User: What surface does this 90-residue minibinder cover on Mip, the peptidyl-prolyl cis-trans isomerase of Coxiella burnetii?

Target: ATPLKTEQDKLSYSMGVMTGKAFRKHDIKIDPQTFSMGLSDAYLGKETQMTEAEMRQTLQQFEKQSLQKMQHKMKQTAQQNAEKSRAFLTANKNKPGVKTLANGLQYKVLQAGQGQSPTLNDEVTVNYEGRLINGTVFDSSYKRGQPATFPLKSVIKGWQEALTRMKPGAIWEIYVPPQLAYGEQGAPGVIGPNEALIFKVNLISVKKK

Starting binder: MSRRKRERLEREFEEYVERMLRIPAKYDLEEMQKDVRLLLRILRELTEDDGDAQDNVSYFEEVYEKNKNNEFALFVALRRIKSRIEFALD

Predicted structure:
Amino acid sequence: ATPLKTEQDKLSYSMGVMTGKAFRKHDIKIDPQTFSMGLSDAYLGKETQMTEAEMRQTLQQFEKQSLQKMQHKMKQTAQQNAEKSRAFLTANKNKPGVKTLANGLQYKVLQAGQGQSPTLNDEVTVNYEGRLINGTVFDSSYKRGQPATFPLKSVIKGWQEALTRMKPGAIWEIYVPPQLAYGEQGAPGVIGPNEALIFKVNLISVKKK
Amino acid sequence: MSRRKRERLEREFEEYVERMLRIPAKYDLEEMQKDVRLLLRILRELTEDDGDAQDNVSYFEEVYEKNKNNEFALFVALRRIKSRIEFALD
């Protein structure tokens, strides 16, 4: 490799490294020599080896293929997770203390509460820990060091079903099928397609609306 | 594009990302549609000086219109648009 001698050499190389890192970070597969040809032709004002229409079509096809790959991968994950979620919930409903509602929510009362259950119009303050069936913890109010407050209308259906049956002070473990959580597609971040979710929920207080 | 505009767009995207980290909030079709429209606007503005990127935004708009009532397909599109914004911010 040629030594970097001028400030222009150093700037050019630095920009190249930044670009290469971005492609790697975003899983964009390119041939660096061919990419450099395009960069050089454009920078030097040379006639490109492809028409603008051809380049536009190539870039659009790349994006279309990227979307199709993501869709295929998500469908595969959705099928695998559906099987795992179904198997887990089928086995779990038979465990001691587990109750199953008509809509498929399962729960186990770990500690009974007292007082009046919230309605959907109310806010609840809870401590909770959420995990995937493989044990991965994806959220915990305990790790944040303080309880969380939610309007019940704003939370997933499984939480609405559980919390409207819980009383202040109660601790339940709930087993939420995907259709009462984030469904076939999942949610942004850490919840994949068709994931059943497990929550340990401690209802601390209710703010009536 | 001005530095102030770019910083605003980065902040808007960061706010979206922070909002989406909150479980157990529900995420229904209407919210998904709002998020796709938000991210498309951010991407369009962020890449306003790049004609090829604008063509990609137009493609994603077509995908949205064709699939706006299909949660799975719309969410796939959302994730892809998010990835393009992340690339544009790098």

Reply: It covers a pocket rich in aromatic residues, a neighboring loop and a helical face. The binder's first loop occupies the pocket, around target Y128, F138, W159 and Y182. Its third and fourth helices lie along the target helix bearing R56 through K75, and the fourth also meets the target loop from E184 to P188. All structures and binding effects described here are computed, not measured.

User: With that as the working design, what does K26A/R80S/F87V do?

Reply: The predicted effect is strongly negative, and the edits are dropped. Originally, binder K26 lies against target S154 and V155, binder R80 forms a salt bridge with target E63, and binder F87 rests on target F23, H26 and I28. Shortening all three could weaken separate patches at once, but this candidate cannot be placed reliably on the target, so its contacts are unknown.

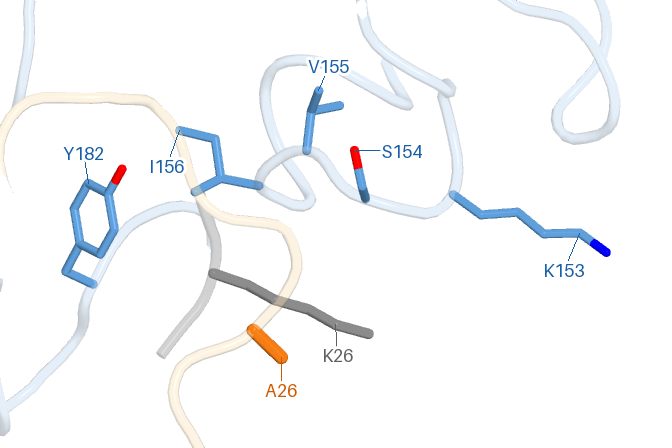
Binder edit K26A, with the old side chain gray, the new one orange, and target residues including K153, S154 and V155 blue. Throughout, dashed lines are the polar contacts of just the one model drawn; the text counts only contacts that most of the models share.

User: What about E71K in helix 4?

Reply: It is level by the score and is not kept. The glutamate only grazes target Q185, whereas the lysine settles against it. A few contacts disappear elsewhere, including binder I23 with target I191. Charge seems to matter little beside this neutral glutamine.

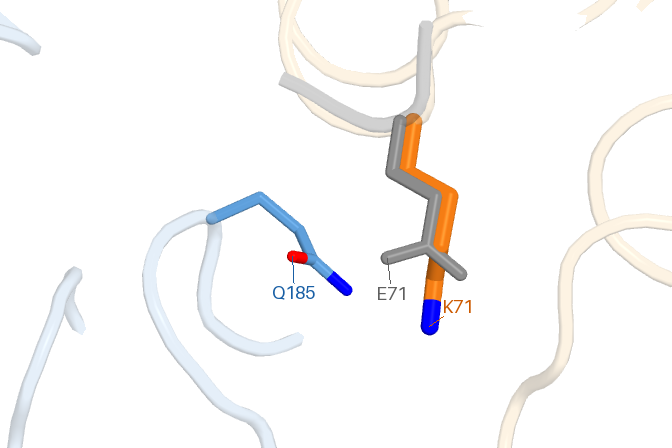
Binder edit E71K beside target Q185.

User: How does I23T/F60N compare?

Reply: It is inferior by the score, so the working design stays. In the pocket, binder I23 touches target F138, Y182, V190, I191 and F199. Threonine hydrogen-bonds to target D139 but gives up the last three of those partners. On helix 3, binder N60 replaces packing against target E63 with a hydrogen bond. The polar gains may not repay the lost hydrophobic contact, though neither edit is isolated.

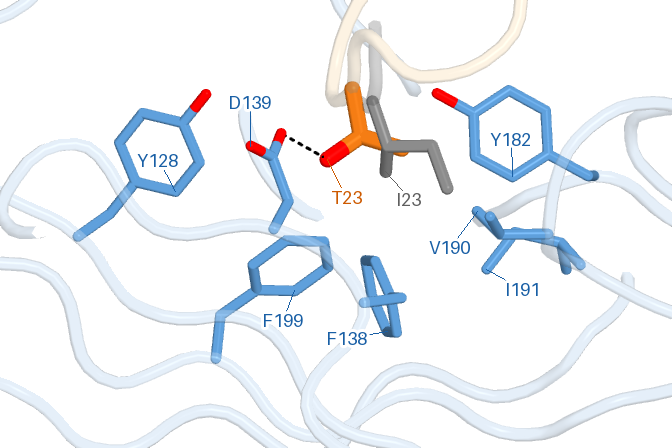
Binder edit I23T among target F138, D139, Y182, V190, I191 and F199.

User: And Y59W in helix 3?

Reply: That is expected to hurt, and tyrosine is retained. Both rings contact target E63, K64 and L67, so the direct partners don't explain the difference. Binder D55 loses packing with target R56, as do binder N56 and R84 with target E63. Perhaps the bulkier ring disturbs how the helices meet.

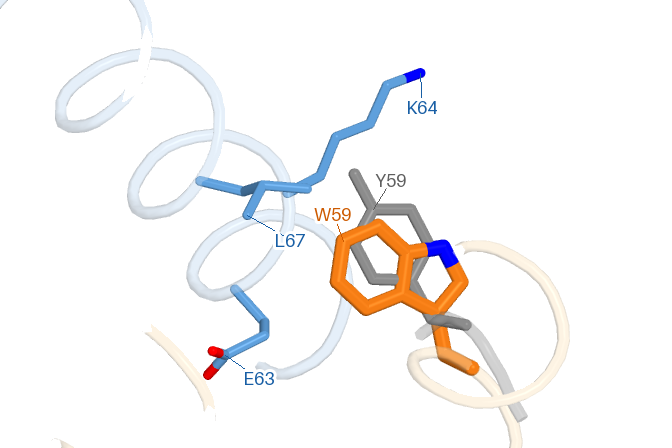
Binder edit Y59W with target E63, K64 and L67.

User: What happens with Y16V in helix 1?

Reply: It is predicted to destabilize the complex greatly and is set aside. Binder Y16 merely brushes target P188, and valine has no consistent target contact. Nearby contacts shift: binder L21 replaces M20 against target P188, and binder I23 loses target I191. The tyrosine may support the binder's own fold and position its pocket loop, since its direct contact seems too small to explain the drop.

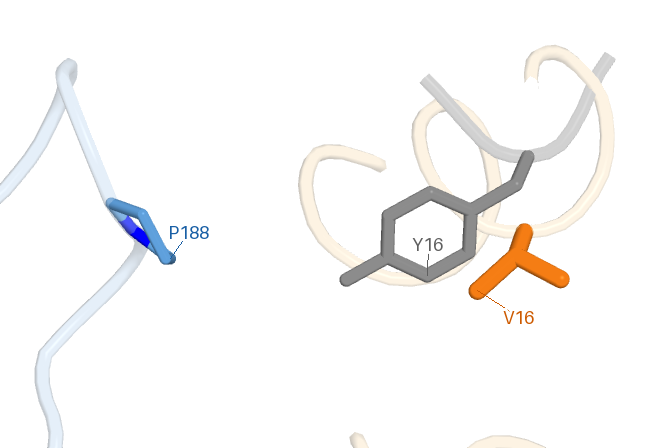
Binder edit Y16V near target P188.

User: How does A25R/F72E fare?

Reply: This candidate is far inferior by the score and is discarded. Binder loop position 25 keeps its backbone hydrogen bond to target Y182. On helix 4, binder F72 lies against target M74, K75, E184 and Q185, while glutamate makes only glancing contacts. A carboxylate probably suits the nonpolar parts of those side chains poorly, although the arginine could also contribute.

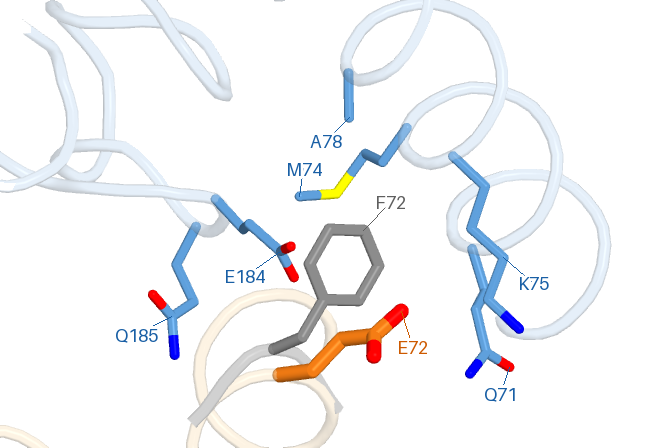
Binder edit F72E with target Q71, M74, K75, E184 and Q185.

User: What is predicted for M20F/F75L?

Reply: A large negative effect, so neither edit carries forward. Binder position 20, in helix 1, touches target P188 with either side chain. In helix 4, binder L75 keeps target Q185 and P188 but loses the ring's contacts with target M74, G186 and A187. Both edits reshape the surface facing one target loop, and the penalty could come from either or from their combination.

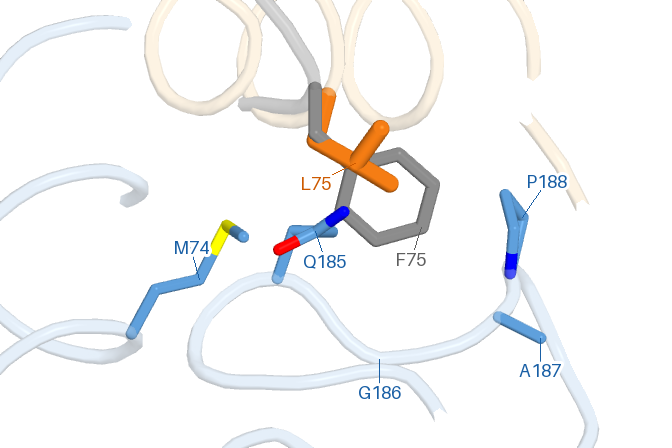
Binder edit F75L beside target M74 and the loop from Q185 to P188.

User: What about A25R/N56L/F60L?

Reply: It is expected to hurt, leaving the working design unchanged. Binder R25 preserves the backbone bond to target Y182. Both helix 3 leucines contact target E63, and binder L60 also reaches target L67, while binder V63 loses that residue. Surrounding a charged glutamate with leucines may be unfavorable, but the three edits cannot be separated here.

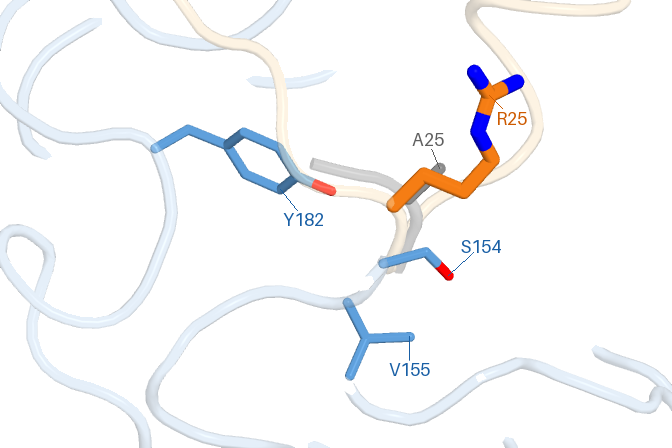
Binder edit A25R near target S154, V155 and Y182.

User: What does K26A/R80F do?

Reply: It is predicted to stabilize the complex and becomes the working design. In the loop, binder A26 loses lysine's packing and its hydrogen bond to target K153, but keeps the backbone bond to target S154. In helix 4, binder F80 gives up the salt bridge with target E63 while staying against target S66, L67 and M70. An aromatic ring plausibly suits that largely nonpolar patch better than arginine, though the credit belongs to the pair.

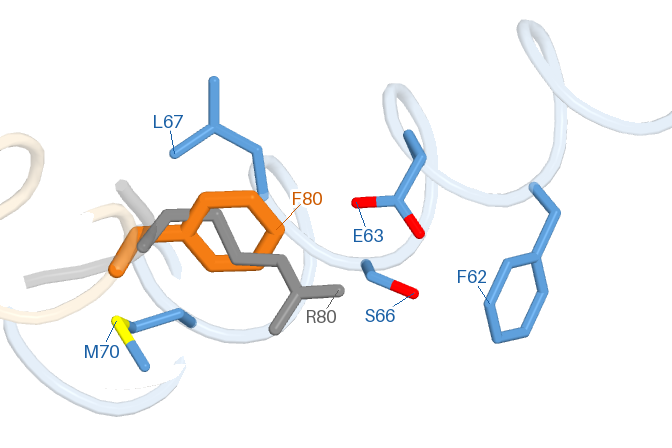
Binder edit R80F with target E63, S66, L67 and M70.

User: And G51E/D52Y/F60L, all in helix 3?

Reply: The predicted effect is slightly positive, and all three join the working design. Binder E51 takes over the salt bridge to target R56 that binder D52 makes in the preceding design, despite approaching the like charge of target E52. Binder Y52 hydrogen-bonds to that glutamate and lies along target R56 and L59. Binder L60 only skims target E63 and L67. Fuller coverage around target R56 may account for the small gain, but no edit is tested alone.

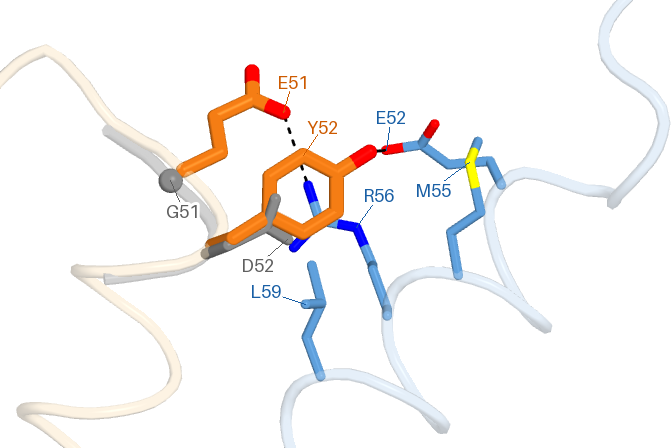
Binder edits D52Y and G51E with target E52, R56 and L59.

User: How does F75G compare?

Reply: It is slightly superior by the score and is carried forward. Glycine surrenders nearly all the ring's contact with target M74 and the Q185 to P188 loop. Binder R79, a helical turn away, now reaches target P188 and hydrogen-bonds to the backbone of target Q185, and binder M32 regains that glutamine. Removing the ring may let these neighbors settle in. It also suggests that lost ring contacts alone don't explain the M20F/F75L result.

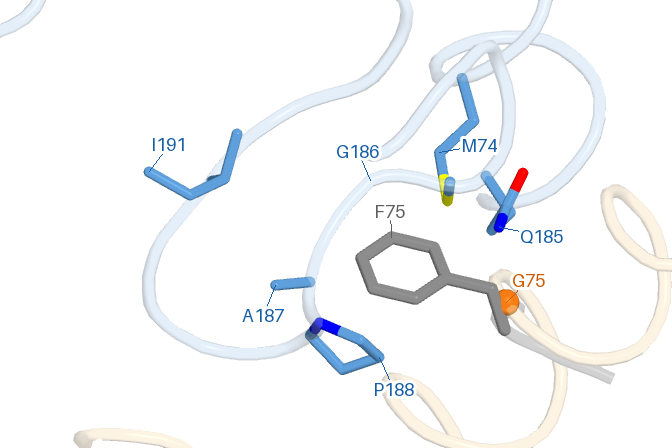
Binder edit F75G beside target M74, Q185, P188 and I191.

User: What happens with A25R/F72Y?

Reply: The predicted effect is neutral, and the working design stands. Binder R25 keeps its backbone bond and adds contact with target F150. Binder Y72 stays against target M74 and E184 and hydrogen-bonds to the backbone of target K75. With arginine tolerated here, glutamate becomes the likelier cause of the A25R/F72E drop, although the surrounding design differs.

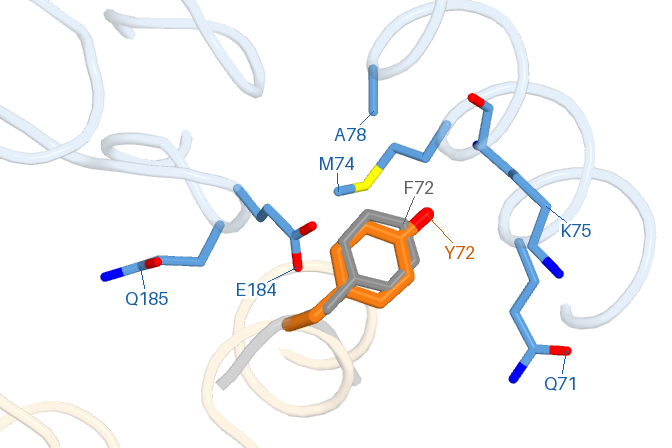
Binder edit F72Y with target M74, K75 and E184.

User: What about D55E in helix 3?

Reply: It is expected neither to help nor to hurt, so aspartate stays. Either acid forms a salt bridge with target R56. With the longer one, binder E51 loses its own bridge to that arginine, suggesting that the two positions compete for one partner.

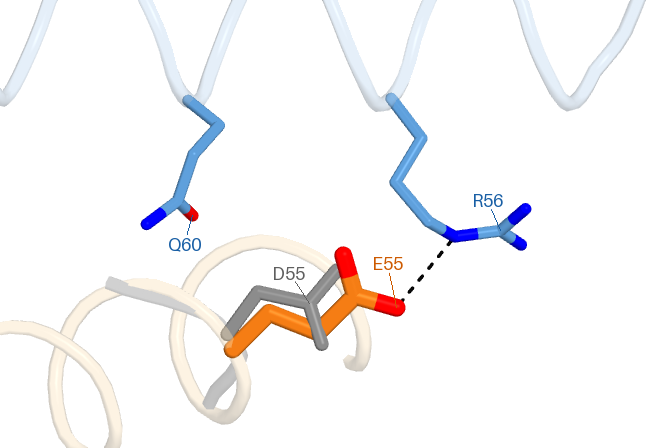
Binder edit D55E near target R56 and Q60.

User: How does I23L/V76M fare?

Reply: It is about equal by the score and is not adopted. Binder L23 keeps most of the pocket contacts, losing target F199 but adding a backbone hydrogen bond to target D139. In helix 4, binder M76 adds target L67 to valine's partners, target M70, Q71 and M74. Both sites appear to accept another hydrophobic side chain, unless opposing effects cancel.

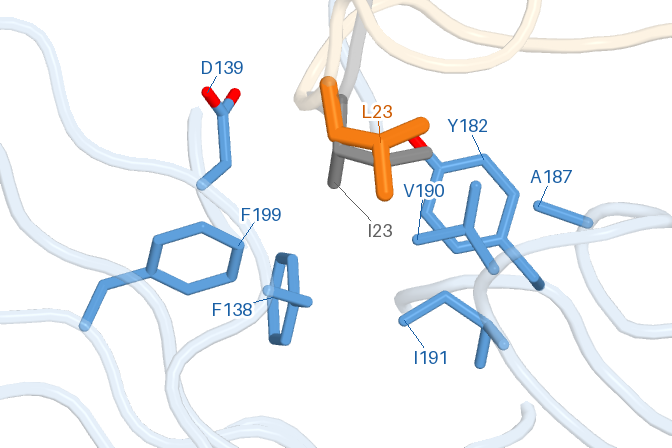
Binder edit I23L among target F138, D139, Y182, V190, I191 and F199.

User: And R79F in helix 4?

Reply: Predicted stability is essentially unchanged, and arginine remains. Binder R79 contacts target M74 and P188 and hydrogen-bonds to the backbones of target Q185 and I191. Phenylalanine trades all of that for contact with target M70. Nonpolar packing may compensate, or those hydrogen bonds may be worth little, which cautions against crediting them for the F75G gain.

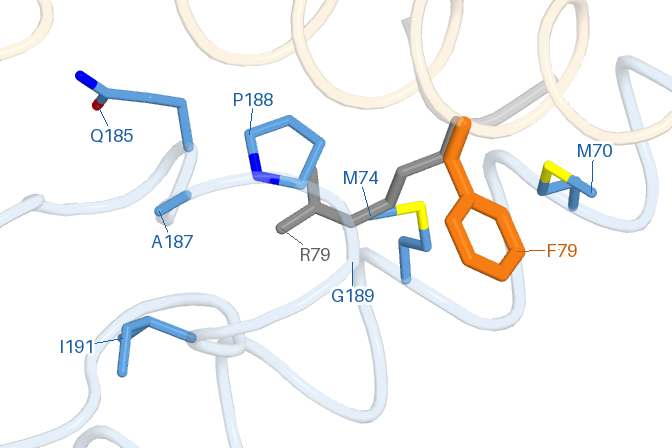
Binder edit R79F with target M70, M74, Q185, P188 and I191.

User: What does F72Y do alone?

Reply: It roughly ties by the score, so phenylalanine is kept. Tyrosine again preserves contact with target M74 and E184 and bonds to the backbone of target K75, with no evident benefit from the hydroxyl. Since A25R/F72Y is also level, A25R appears close to neutral in this setting.

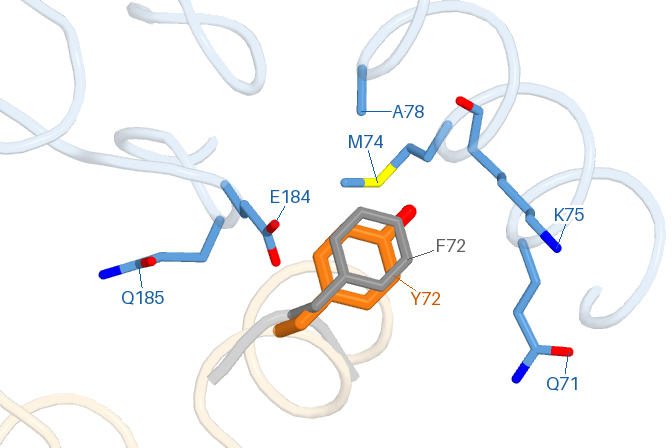
Binder edit F72Y beside target M74, K75, E184 and Q185.

User: Which design is best overall, and what does this target want from a binder?

Reply: The best carries K26A/G51E/D52Y/F60L/F75G/R80F. It is far superior to the start by the score, and its interface is predicted with confidence.

Final binder: MSRRKRERLEREFEEYVERMLRIPAAYDLEEMQKDVRLLLRILRELTEDDEYAQDNVSYLEEVYEKNKNNEFALGVALRFIKSRIEFALD

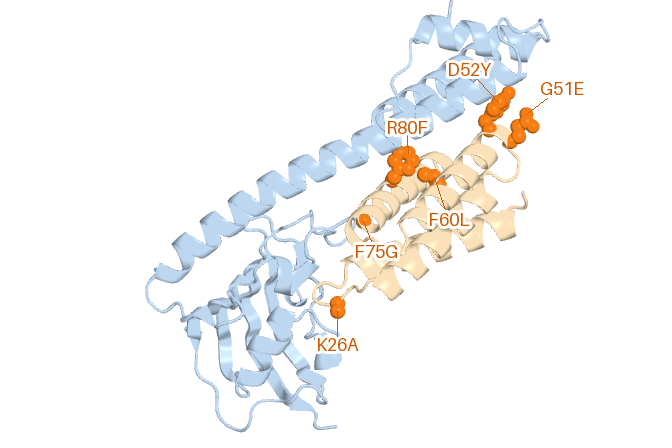
The whole final complex, with the target pale blue, the binder pale orange and side chains that differ from the start as orange spheres.

In the pocket, the predictions favor a hydrophobic side chain at binder position 23, isoleucine or apparently leucine, beside binder P24 against target F150, V155 and W159. Binder positions 24 to 26 hydrogen-bond through their backbones to target I156, Y182 and S154, and alanine suffices at 25 and 26.

Along the target helix, they favor an aromatic ring at binder 72, a nonpolar residue at 76, and phenylalanine at 80, seen together with alanine at 26. Acids at binder 51 and 55 and tyrosine at 52 surround target R56. Binder R84 pairs with target E63, binder F87 covers the patch around target F23, and binder D90 pairs with target K25, though none is tested alone. Glycine is slightly preferred to phenylalanine at binder 75, and with it, position 79 accepts arginine or phenylalanine.

The predictions disfavor valine in place of binder Y16, despite that residue's marginal contact, and tryptophan at 59. They also disfavor the combinations that put threonine at binder 23, glutamate at 72, leucine at 56 or small residues at 80 and 87, as well as M20F with F75L.